A tyrosine on one strand of the target sits at the heart of this site, between a patch of greasy side chains and a helix rich in arginine. The target is a DUF4258 domain-containing protein from Archangium violaceum, and the binder is an 80-residue minibinder with two helices.

Target sequence: MSPQPLSEGYSLSQHAQQRMRMRGIPLEAVCAALWYGRVVRTRDAEFYVIGHQEIRRYAHEGIDLTAYEGVHVVCTDEGHILTVYRNRDLSHLRPRRYRSHWHHRGQR

Starting binder: DKFLLKELRFFKNRVREDLEYVEELAEELLEAAEDGDVSEEEMREMVRRYRDARKEAREHVQQLLEVLDDIEEAVEKALQ

In silico complex, binder last:
Amino acid sequence: MSPQPLSEGYSLSQHAQQRMRMRGIPLEAVCAALWYGRVVRTRDAEFYVIGHQEIRRYAHEGIDLTAYEGVHVVCTDEGHILTVYRNRDLSHLRPRRYRSHWHHRGQR
Amino acid sequence: DKFLLKELRFFKNRVREDLEYVEELAEELLEAAEDGDVSEEEMREMVRRYRDARKEAREHVQQLLEVLDDIEEAVEKALQ
């Protein structure tokens, strides 16, 4: 068990703790996502994600995040951790440059 | 509990966004296959992106279904 505390300013709800137990996501993974994760902000929530980009970046600094690939930590706008889950496919975060290339050709 | 509806809304929104993206990729893939101007390398990349997007959506749908089950369970407990 990691001695790292939860980041200041975030509270871990009982609901989120239940999700962590169900999904086998330990506290150190949650802390890692909050510290090293990419931030995605929506109108209703913000969430922190560890993907390949974060793993590569922090490997240069000697920090190994490979065990946490795909961890998402979802926060409410009030600062509560709502839920935690894993999804290794981060397609929603990728640039769409290939799509615009094809759309120009498809408008004949 | 009081977070179930917030979690439902979150995953509902993720699924909606995922399916919109899957639809866009599907349209592009089918057009490219019909057009014939696209290299084999480009087609493989488009298929990979489509498959990854489907997989992302499937996982979010699974999470959404778990929330729906939890809501039903919470109601059943309240009726006891």
């Amino acid at each position: 068990m990691s001695p790292q505390p939860l980041s200041e300013g975030y509270s871990l709800s009982q609901h989120a703790q239940q999700r962590m137990r169900m999904r086998g996501i330990p506290l150190e993974a949650v802390c890692a996502a909050l510290w090293y994760g990419r931030v995605v902000r929506t109108r209703d929530a913000e969430f922190y994600v560890i993907g390949h980009q974060e793993i590569r970046r922090y490997a240069h600094e000697g920090i190994d995040l490979t065990a946490y690939e795909g961890v998402h930590v979802v926060c409410t706008d009030e600062g509560h951790i709502l839920t935690v889950y894993r999804n290794r496919d981060l397609s929603h975060l990728r640039p769409r440059r290939y799509r615009s290339h094809w759309h120009h050709r498809g408008q004949r | 509990d009081k977070f179930l509806l917030k979690e439902l809304r979150f995953f509902k929104n993720r699924v909606r966004e995922d399916l919109e993206y899957v639809e866009e990729l599907a349209e592009e893939l089918l057009e490219a296959a019909e057009d014939g101007d696209v290299s084999e390398e480009e087609m493989r990349e488009m298929v990979r992106r489509y498959r990854d997007a489907r997989k992302e959506a499937r996982e979010h749908v699974q999470q959404l279904l778990e929330v729906l089950d939890d809501i039903e369970e919470a109601v059943e407990k309240a009726l006891q």

Every structure and binding outcome here is a computational prediction, and none comes from an assay. Each design applies swaps to the current lead, which is initially the starting binder.

## Design 1: F11L+D37N

Q: Binder Phe11, on helix 1, rests against target Thr83 and Tyr85, while Asp37, in the binder's loop, has no steady partner. How does F11L+D37N rate?

A: Very harmful, by prediction. The model cannot place the binder reliably. Leucine is greasy but lacks a flat ring to lay against the tyrosine, making it the likelier cause, though the swaps are not separated.

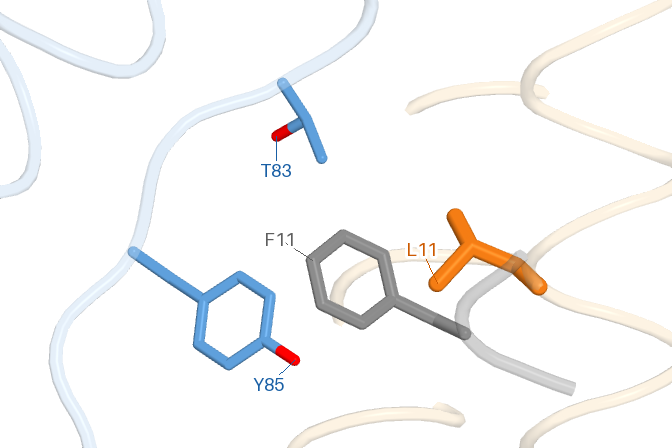
F11L beside target Thr83 and Tyr85, with the old side chain gray, the new one orange and target residues blue. Each close-up shows one of several predicted models, with close polar atoms joined by dashes; only those that persist from model to model count as bonds in the text.

## Design 2: F10N

Q: Binder Phe10, also on helix 1, nestles among target Ala45, Phe47, Val74 and Tyr85. Does F10N bind more tightly than the current lead?

A: No, far less tightly in the model, with no dependable bound structure. A small polar amide probably leaves this hydrophobic patch poorly covered.

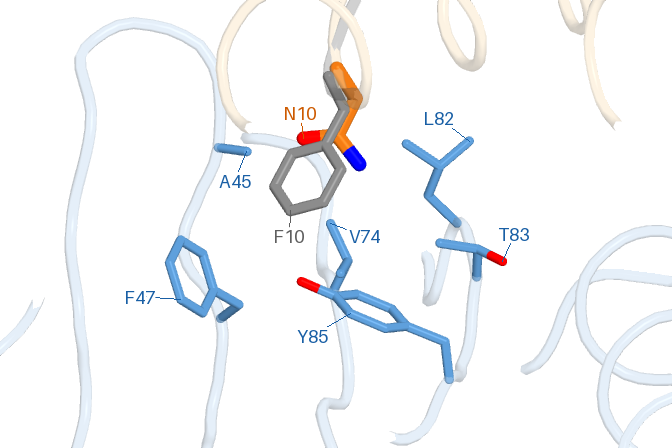
F10N among target Ala45, Phe47, Val74 and Tyr85.

## Design 3: E7N+E24R

Q: On helix 1, binder Glu7 hydrogen-bonds to target His15 and Thr83 and forms a salt bridge with Arg19. Binder Glu24 pairs with target Arg96 and Arg99. Keep E7N+E24R or drop it?

A: Drop it; predicted binding suffers badly, and no convincing complex emerges. Both swaps remove a negative charge beside target arginines, so either could contribute.

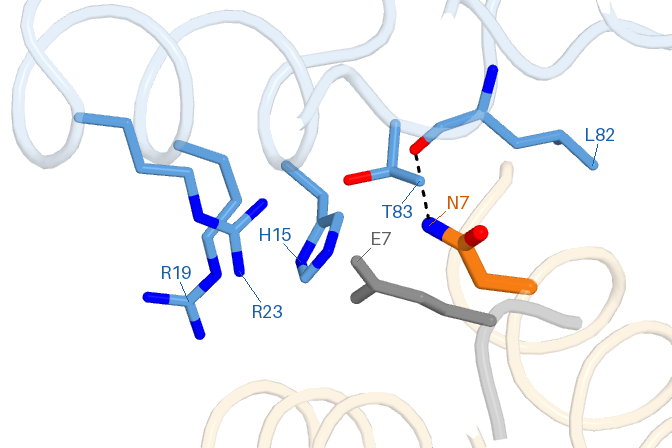
E7N near target His15, Arg19 and Thr83.

## Design 4: E24W+E59T

Q: Binder Glu24 has those salt bridges, and Glu59, on helix 2, touches target Asn87. Does binding get better or worse with E24W+E59T?

A: Most likely neither, says the model, so the lead stays. The binder shifts, laying Trp24 along target Arg97, Tyr98 and Arg99. Binder Thr59 hydrogen-bonds to target Asn87 and touches Tyr85 and Leu90. The new packing may offset the lost salt bridges.

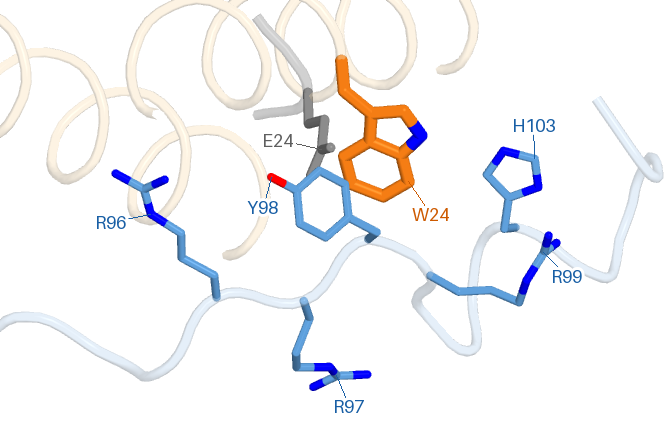
E24W near target Arg96, Arg97, Tyr98 and Arg99.

## Design 5: E7D+E28W

Q: Binder Glu7 links target His15, Arg19 and Thr83. Glu28, late in helix 1, touches target Arg99 and hydrogen-bonds to His103. How does E7D+E28W rate?

A: Strongly harmful in the prediction, which finds no trustworthy placement. Aspartate keeps the charge but is one carbon shorter, so reach may matter. The bulky tryptophan could also be responsible.

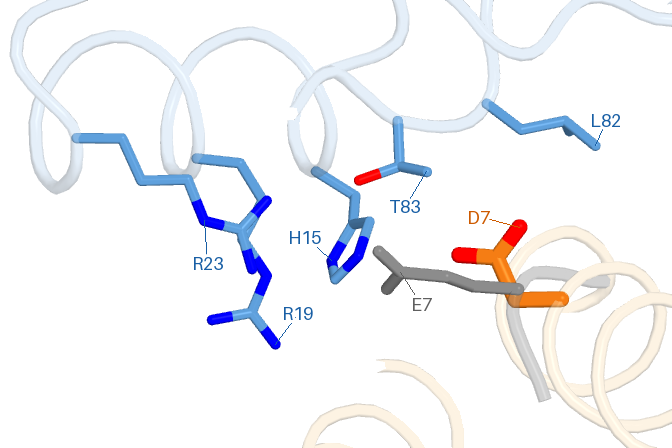
E7D near target His15, Arg19 and Thr83.

## Design 6: E24D

Q: Binder Glu24 reaches target Arg96 and Arg99. Does E24D bind more tightly than the current lead?

A: No, about as tightly by computation, and the lead is unchanged. Asp24 holds no lasting contact, and binder Lys6 loses its salt bridge to target Glu78. These charge pairs apparently add little, as is common where water competes for them.

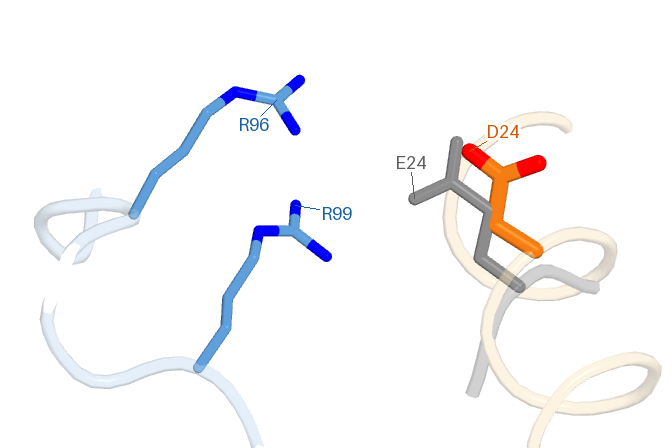
E24D near target Arg96 and Arg99.

## Design 7: Q63N+V67T

Q: On helix 2, binder Gln63 hydrogen-bonds to target Arg23 and leans on Tyr85, while binder Val67 grazes target Arg19. Keep Q63N+V67T or drop it?

A: Keep it; predicted binding improves greatly, and this becomes the current lead. Asn63 only brushes its old partners, and Thr67 still just grazes target Arg19. Elsewhere, binder Glu66 settles against target Met22, and binder Arg48 no longer sits close to the like-charged target Arg94. The helix may seat more comfortably, but the contacts do not fully explain the gain, and neither swap can be credited alone.

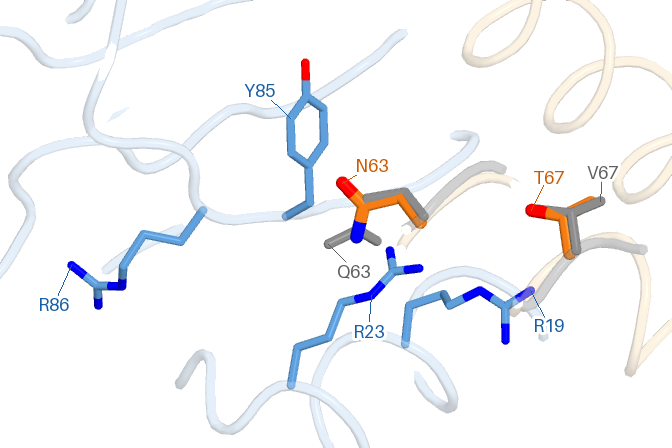
Q63N+V67T near target Arg19, Arg23 and Tyr85.

## Design 8: F10Q+Y21L

Q: Binder Phe10 covers the hydrophobic patch, and Tyr21, further along helix 1, lies by target Ser91. Is binding better or worse with F10Q+Y21L?

A: Much worse, the model predicts, and the binder's position becomes uncertain. Glutamine probably suits the patch as poorly as asparagine, though losing the tyrosine may add to the damage.

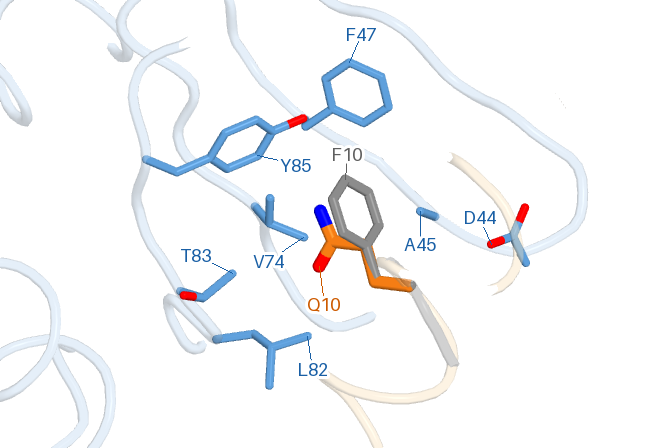
F10Q among target Ala45, Phe47, Val74 and Tyr85.

## Design 9: E56N+D70E

Q: On helix 2, binder Glu56 lies along the target loop from Asn87 to His92, hydrogen-bonding to Asn87, Ser91 and His92. Binder Asp70 pairs with target Arg19. How does E56N+D70E rate?

A: Harmful, as computed, so it is set aside. Asn56 bonds to target Asn87 and His92 but lets go of Leu90 and Ser91, while Glu70 keeps the salt bridge. Asparagine may fit the loop awkwardly, or the longer acid may disturb the helix's seating.

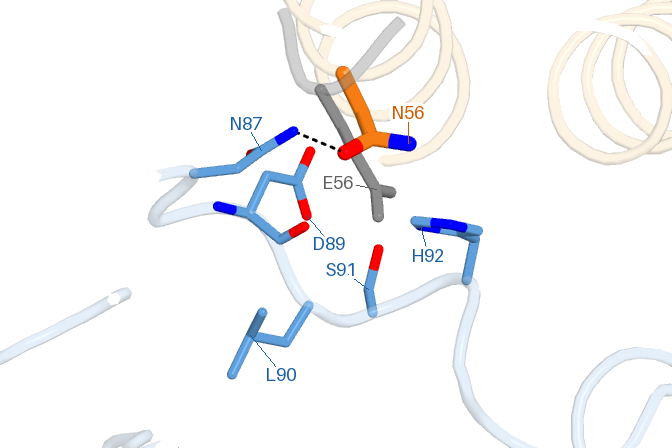
E56N along the target loop from Asn87 to His92.

## Design 10: E45L+M46W

Q: Binder Glu45 and Met46, early in helix 2, have no regular contact with the target. Does E45L+M46W bind more tightly than the current lead?

A: No, predicted binding is about the same, and the lead stands. Leu45 finds no partner, and Trp46 only skims target His101. Hydrophobic bulk presumably needs a surface to bury itself against.

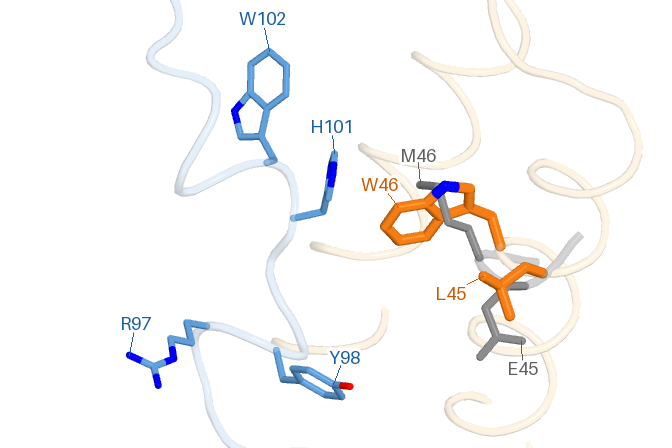
E45L+M46W with target Arg97, Tyr98, His101 and Trp102.

## Design 11: F10M

Q: Binder Phe10 meets target Ala45, Phe47, Val74 and Tyr85. Keep F10M or drop it?

A: Drop it; modelled binding falls steeply. The binder shifts, and Met10 touches target Ala45 and Leu82, leaving the aromatic partners behind. Binder Leu4 also loses target His15. Hydrophobicity alone seems insufficient, since a flexible chain cannot fill the space as a ring does.

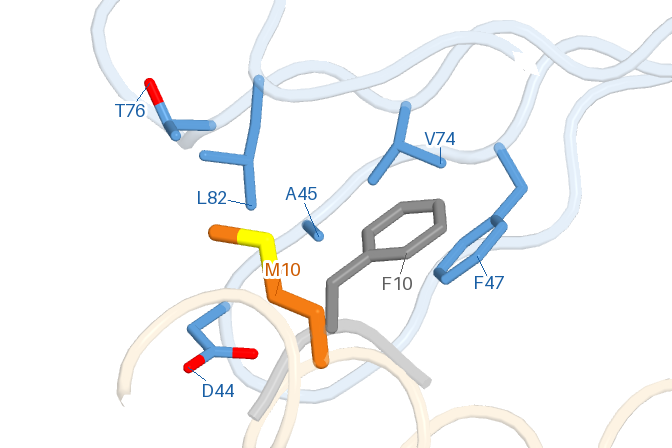
F10M among target Ala45, Phe47, Val74 and Leu82.

## Design 12: F10R

Q: Binder Phe10 occupies the patch beside target Ala45 and its acidic neighbor Asp44. Is binding better or worse with F10R?

A: Far worse in the prediction, with no credible docked arrangement. Burying a charge among hydrophobic residues probably costs more than the nearby acid could repay.

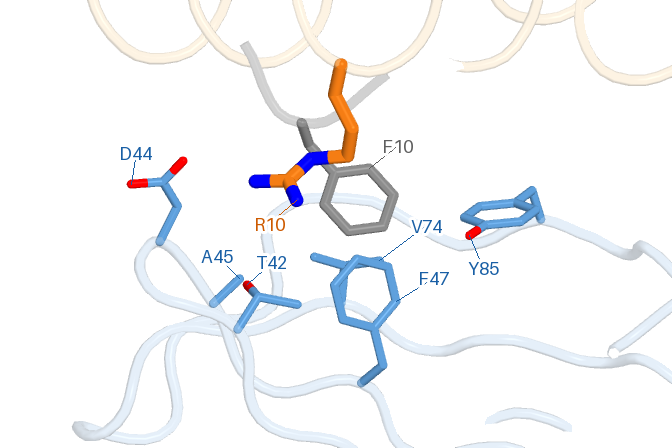
F10R near target Asp44, Ala45, Phe47 and Tyr85.

## Design 13: F11M

Q: Binder Phe11 presses on target Thr83 and Tyr85. How does F11M rate?

A: Severely harmful, according to the model, which cannot settle on a binding mode. This swap stands alone, so it supports the idea that position 11 needs a broad, rigid face.

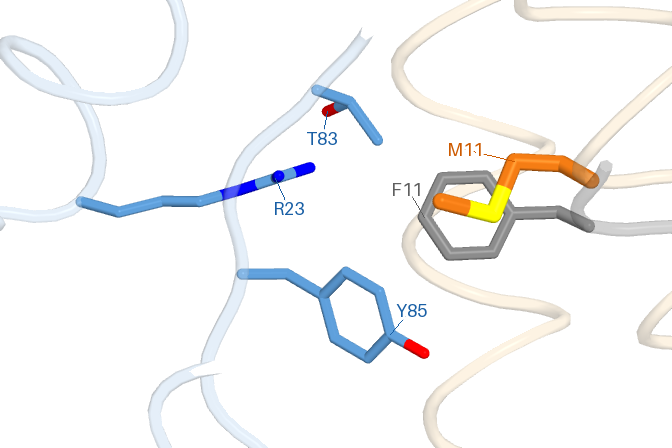
F11M beside target Thr83 and Tyr85.

## Design 14: F11Q+N13Q

Q: Binder Phe11 lies on target Thr83 and Tyr85, and nearby binder Asn13 hydrogen-bonds to target Asp44. Does F11Q+N13Q bind more tightly than the current lead?

A: No, it is expected to bind far less tightly, and its placement is unreliable. Losing the ring could account for this, so we learn little about position 13.

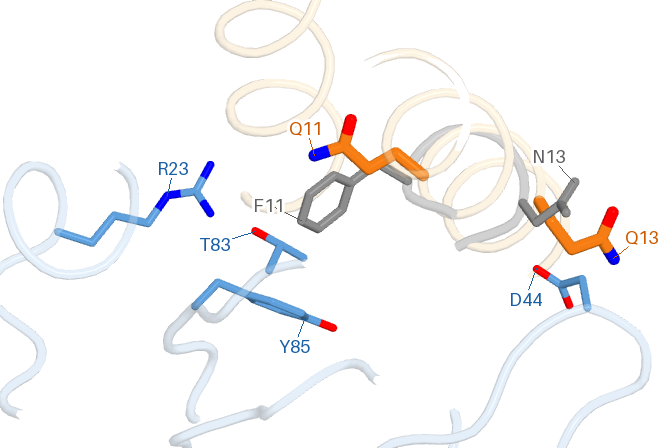
F11Q+N13Q near target Asp44, Thr83 and Tyr85.

## Design 15: E28R

Q: In the current lead, binder Glu28 rests against target Arg99. Keep E28R or drop it?

A: Drop it; predicted binding suffers. Arg28 makes no stable contact, and binder Tyr21 and Lys55 lose their packing against target Ser91 and Asp89, respectively. Some contacts form elsewhere, but the added positive charge is probably unwelcome beside this arginine-rich stretch.

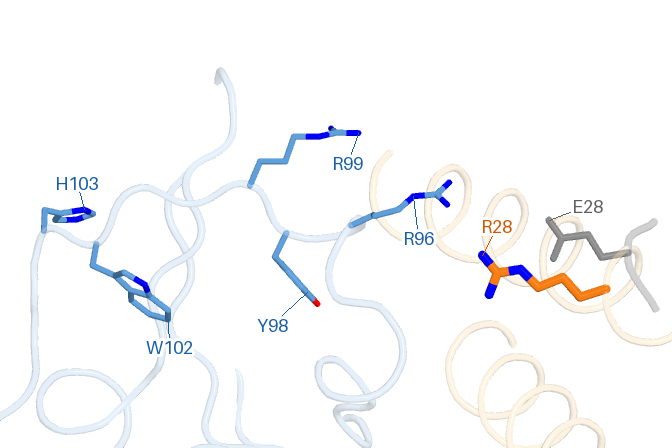
E28R near target Arg96, Arg99 and His103.

## Design 16: E56G

Q: Binder Glu56 stretches along target Asp89 to His92, and shares a backbone hydrogen bond with target Asn87. Is binding better or worse with E56G?

A: Better, the model predicts, and this becomes the current lead. Gly56 keeps only the backbone bond. Binder His60 now packs against target His92, and binder Asp52 is no longer close to target Asp89. Removing the side chain may give the loop room and ease repulsion between acids, whereas asparagine would still occupy that space.

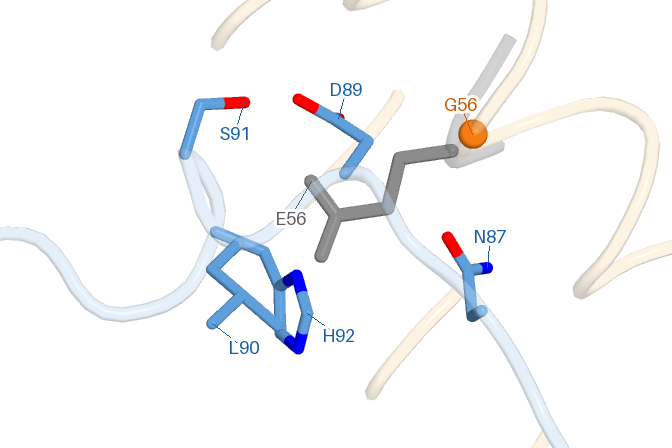
E56G along the target loop from Asn87 to His92.

## Design 17: E7K+E17I

Q: Binder Glu7 still links target His15, Arg19 and Thr83, while Glu17, on the same helix, lightly touches target His92. How does E7K+E17I rate?

A: Very harmful by computation, leaving no well-defined complex. Lysine would face target Arg19 with a like charge, which makes it the main suspect, although the isoleucine is not tested separately.

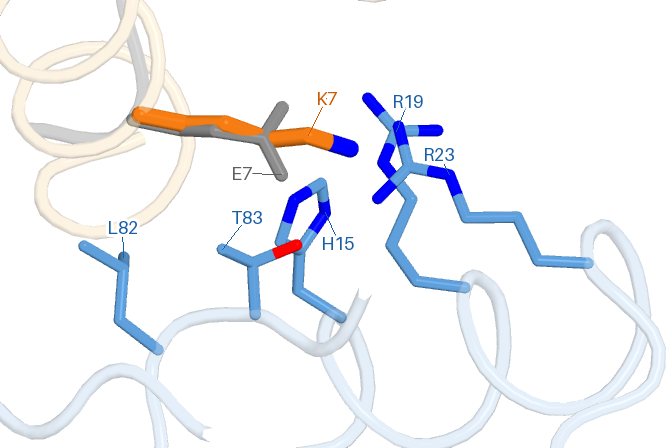
E7K near target His15, Arg19 and Thr83.

## Design 18: F11A

Q: Binder Phe11 covers target Thr83 and Tyr85. Does F11A bind more tightly than the current lead?

A: No, much less tightly in the model. Ala11 has no consistent contact, the binder shifts, and its Phe3 and Glu7 stop packing against target His15. The ring seems to help hold the start of helix 1 in place.

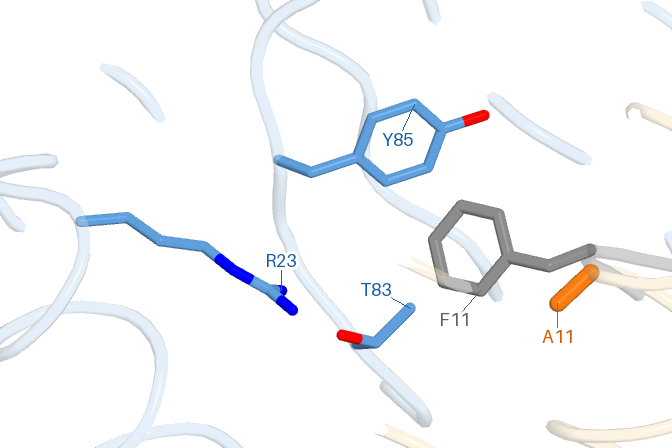
F11A beside target Thr83 and Tyr85.

## What this target wants

The best design overall is Design 16, carrying E56G+Q63N+V67T. It has a confidently modelled interface and is predicted to bind far better than the starting binder.

Final binder: DKFLLKELRFFKNRVREDLEYVEELAEELLEAAEDGDVSEEEMREMVRRYRDARKGAREHVQNLLETLDDIEEAVEKALQ

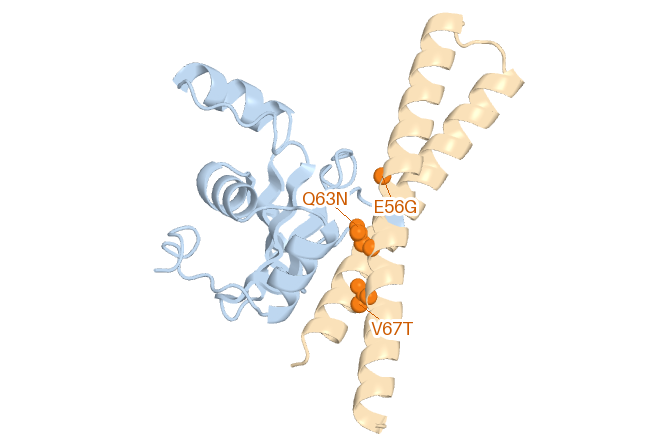
The final complex, with the target pale blue, the binder pale orange and the swapped side chains as orange spheres.

The predictions favor phenylalanine at binder positions 10 and 11, covering the target's hydrophobic patch and Tyr85. Every replacement tried does much worse, even greasy ones, though other aromatics are untested. They also favor glutamate at position 7, with the charge and reach to join target His15, Arg19 and Thr83. That evidence is less direct, since each swap there has a companion.

On helix 2, the model prefers less bulk: glycine at 56 beside the target loop, and the pairing of Asn63 with Thr67. Binder Phe3 (against target His15 and Leu82), His60 (bonded to Tyr85 and Asn87) and Glu66 and Asp70 (paired with Arg23 and Arg19) complete much of the modelled interface, but none is changed on its own.

The predictions argue against removing the central rings or placing positive charges beside target arginines. Swaps at binder positions 24, 45 and 46 can be tolerated, but those tried bring no computed gain.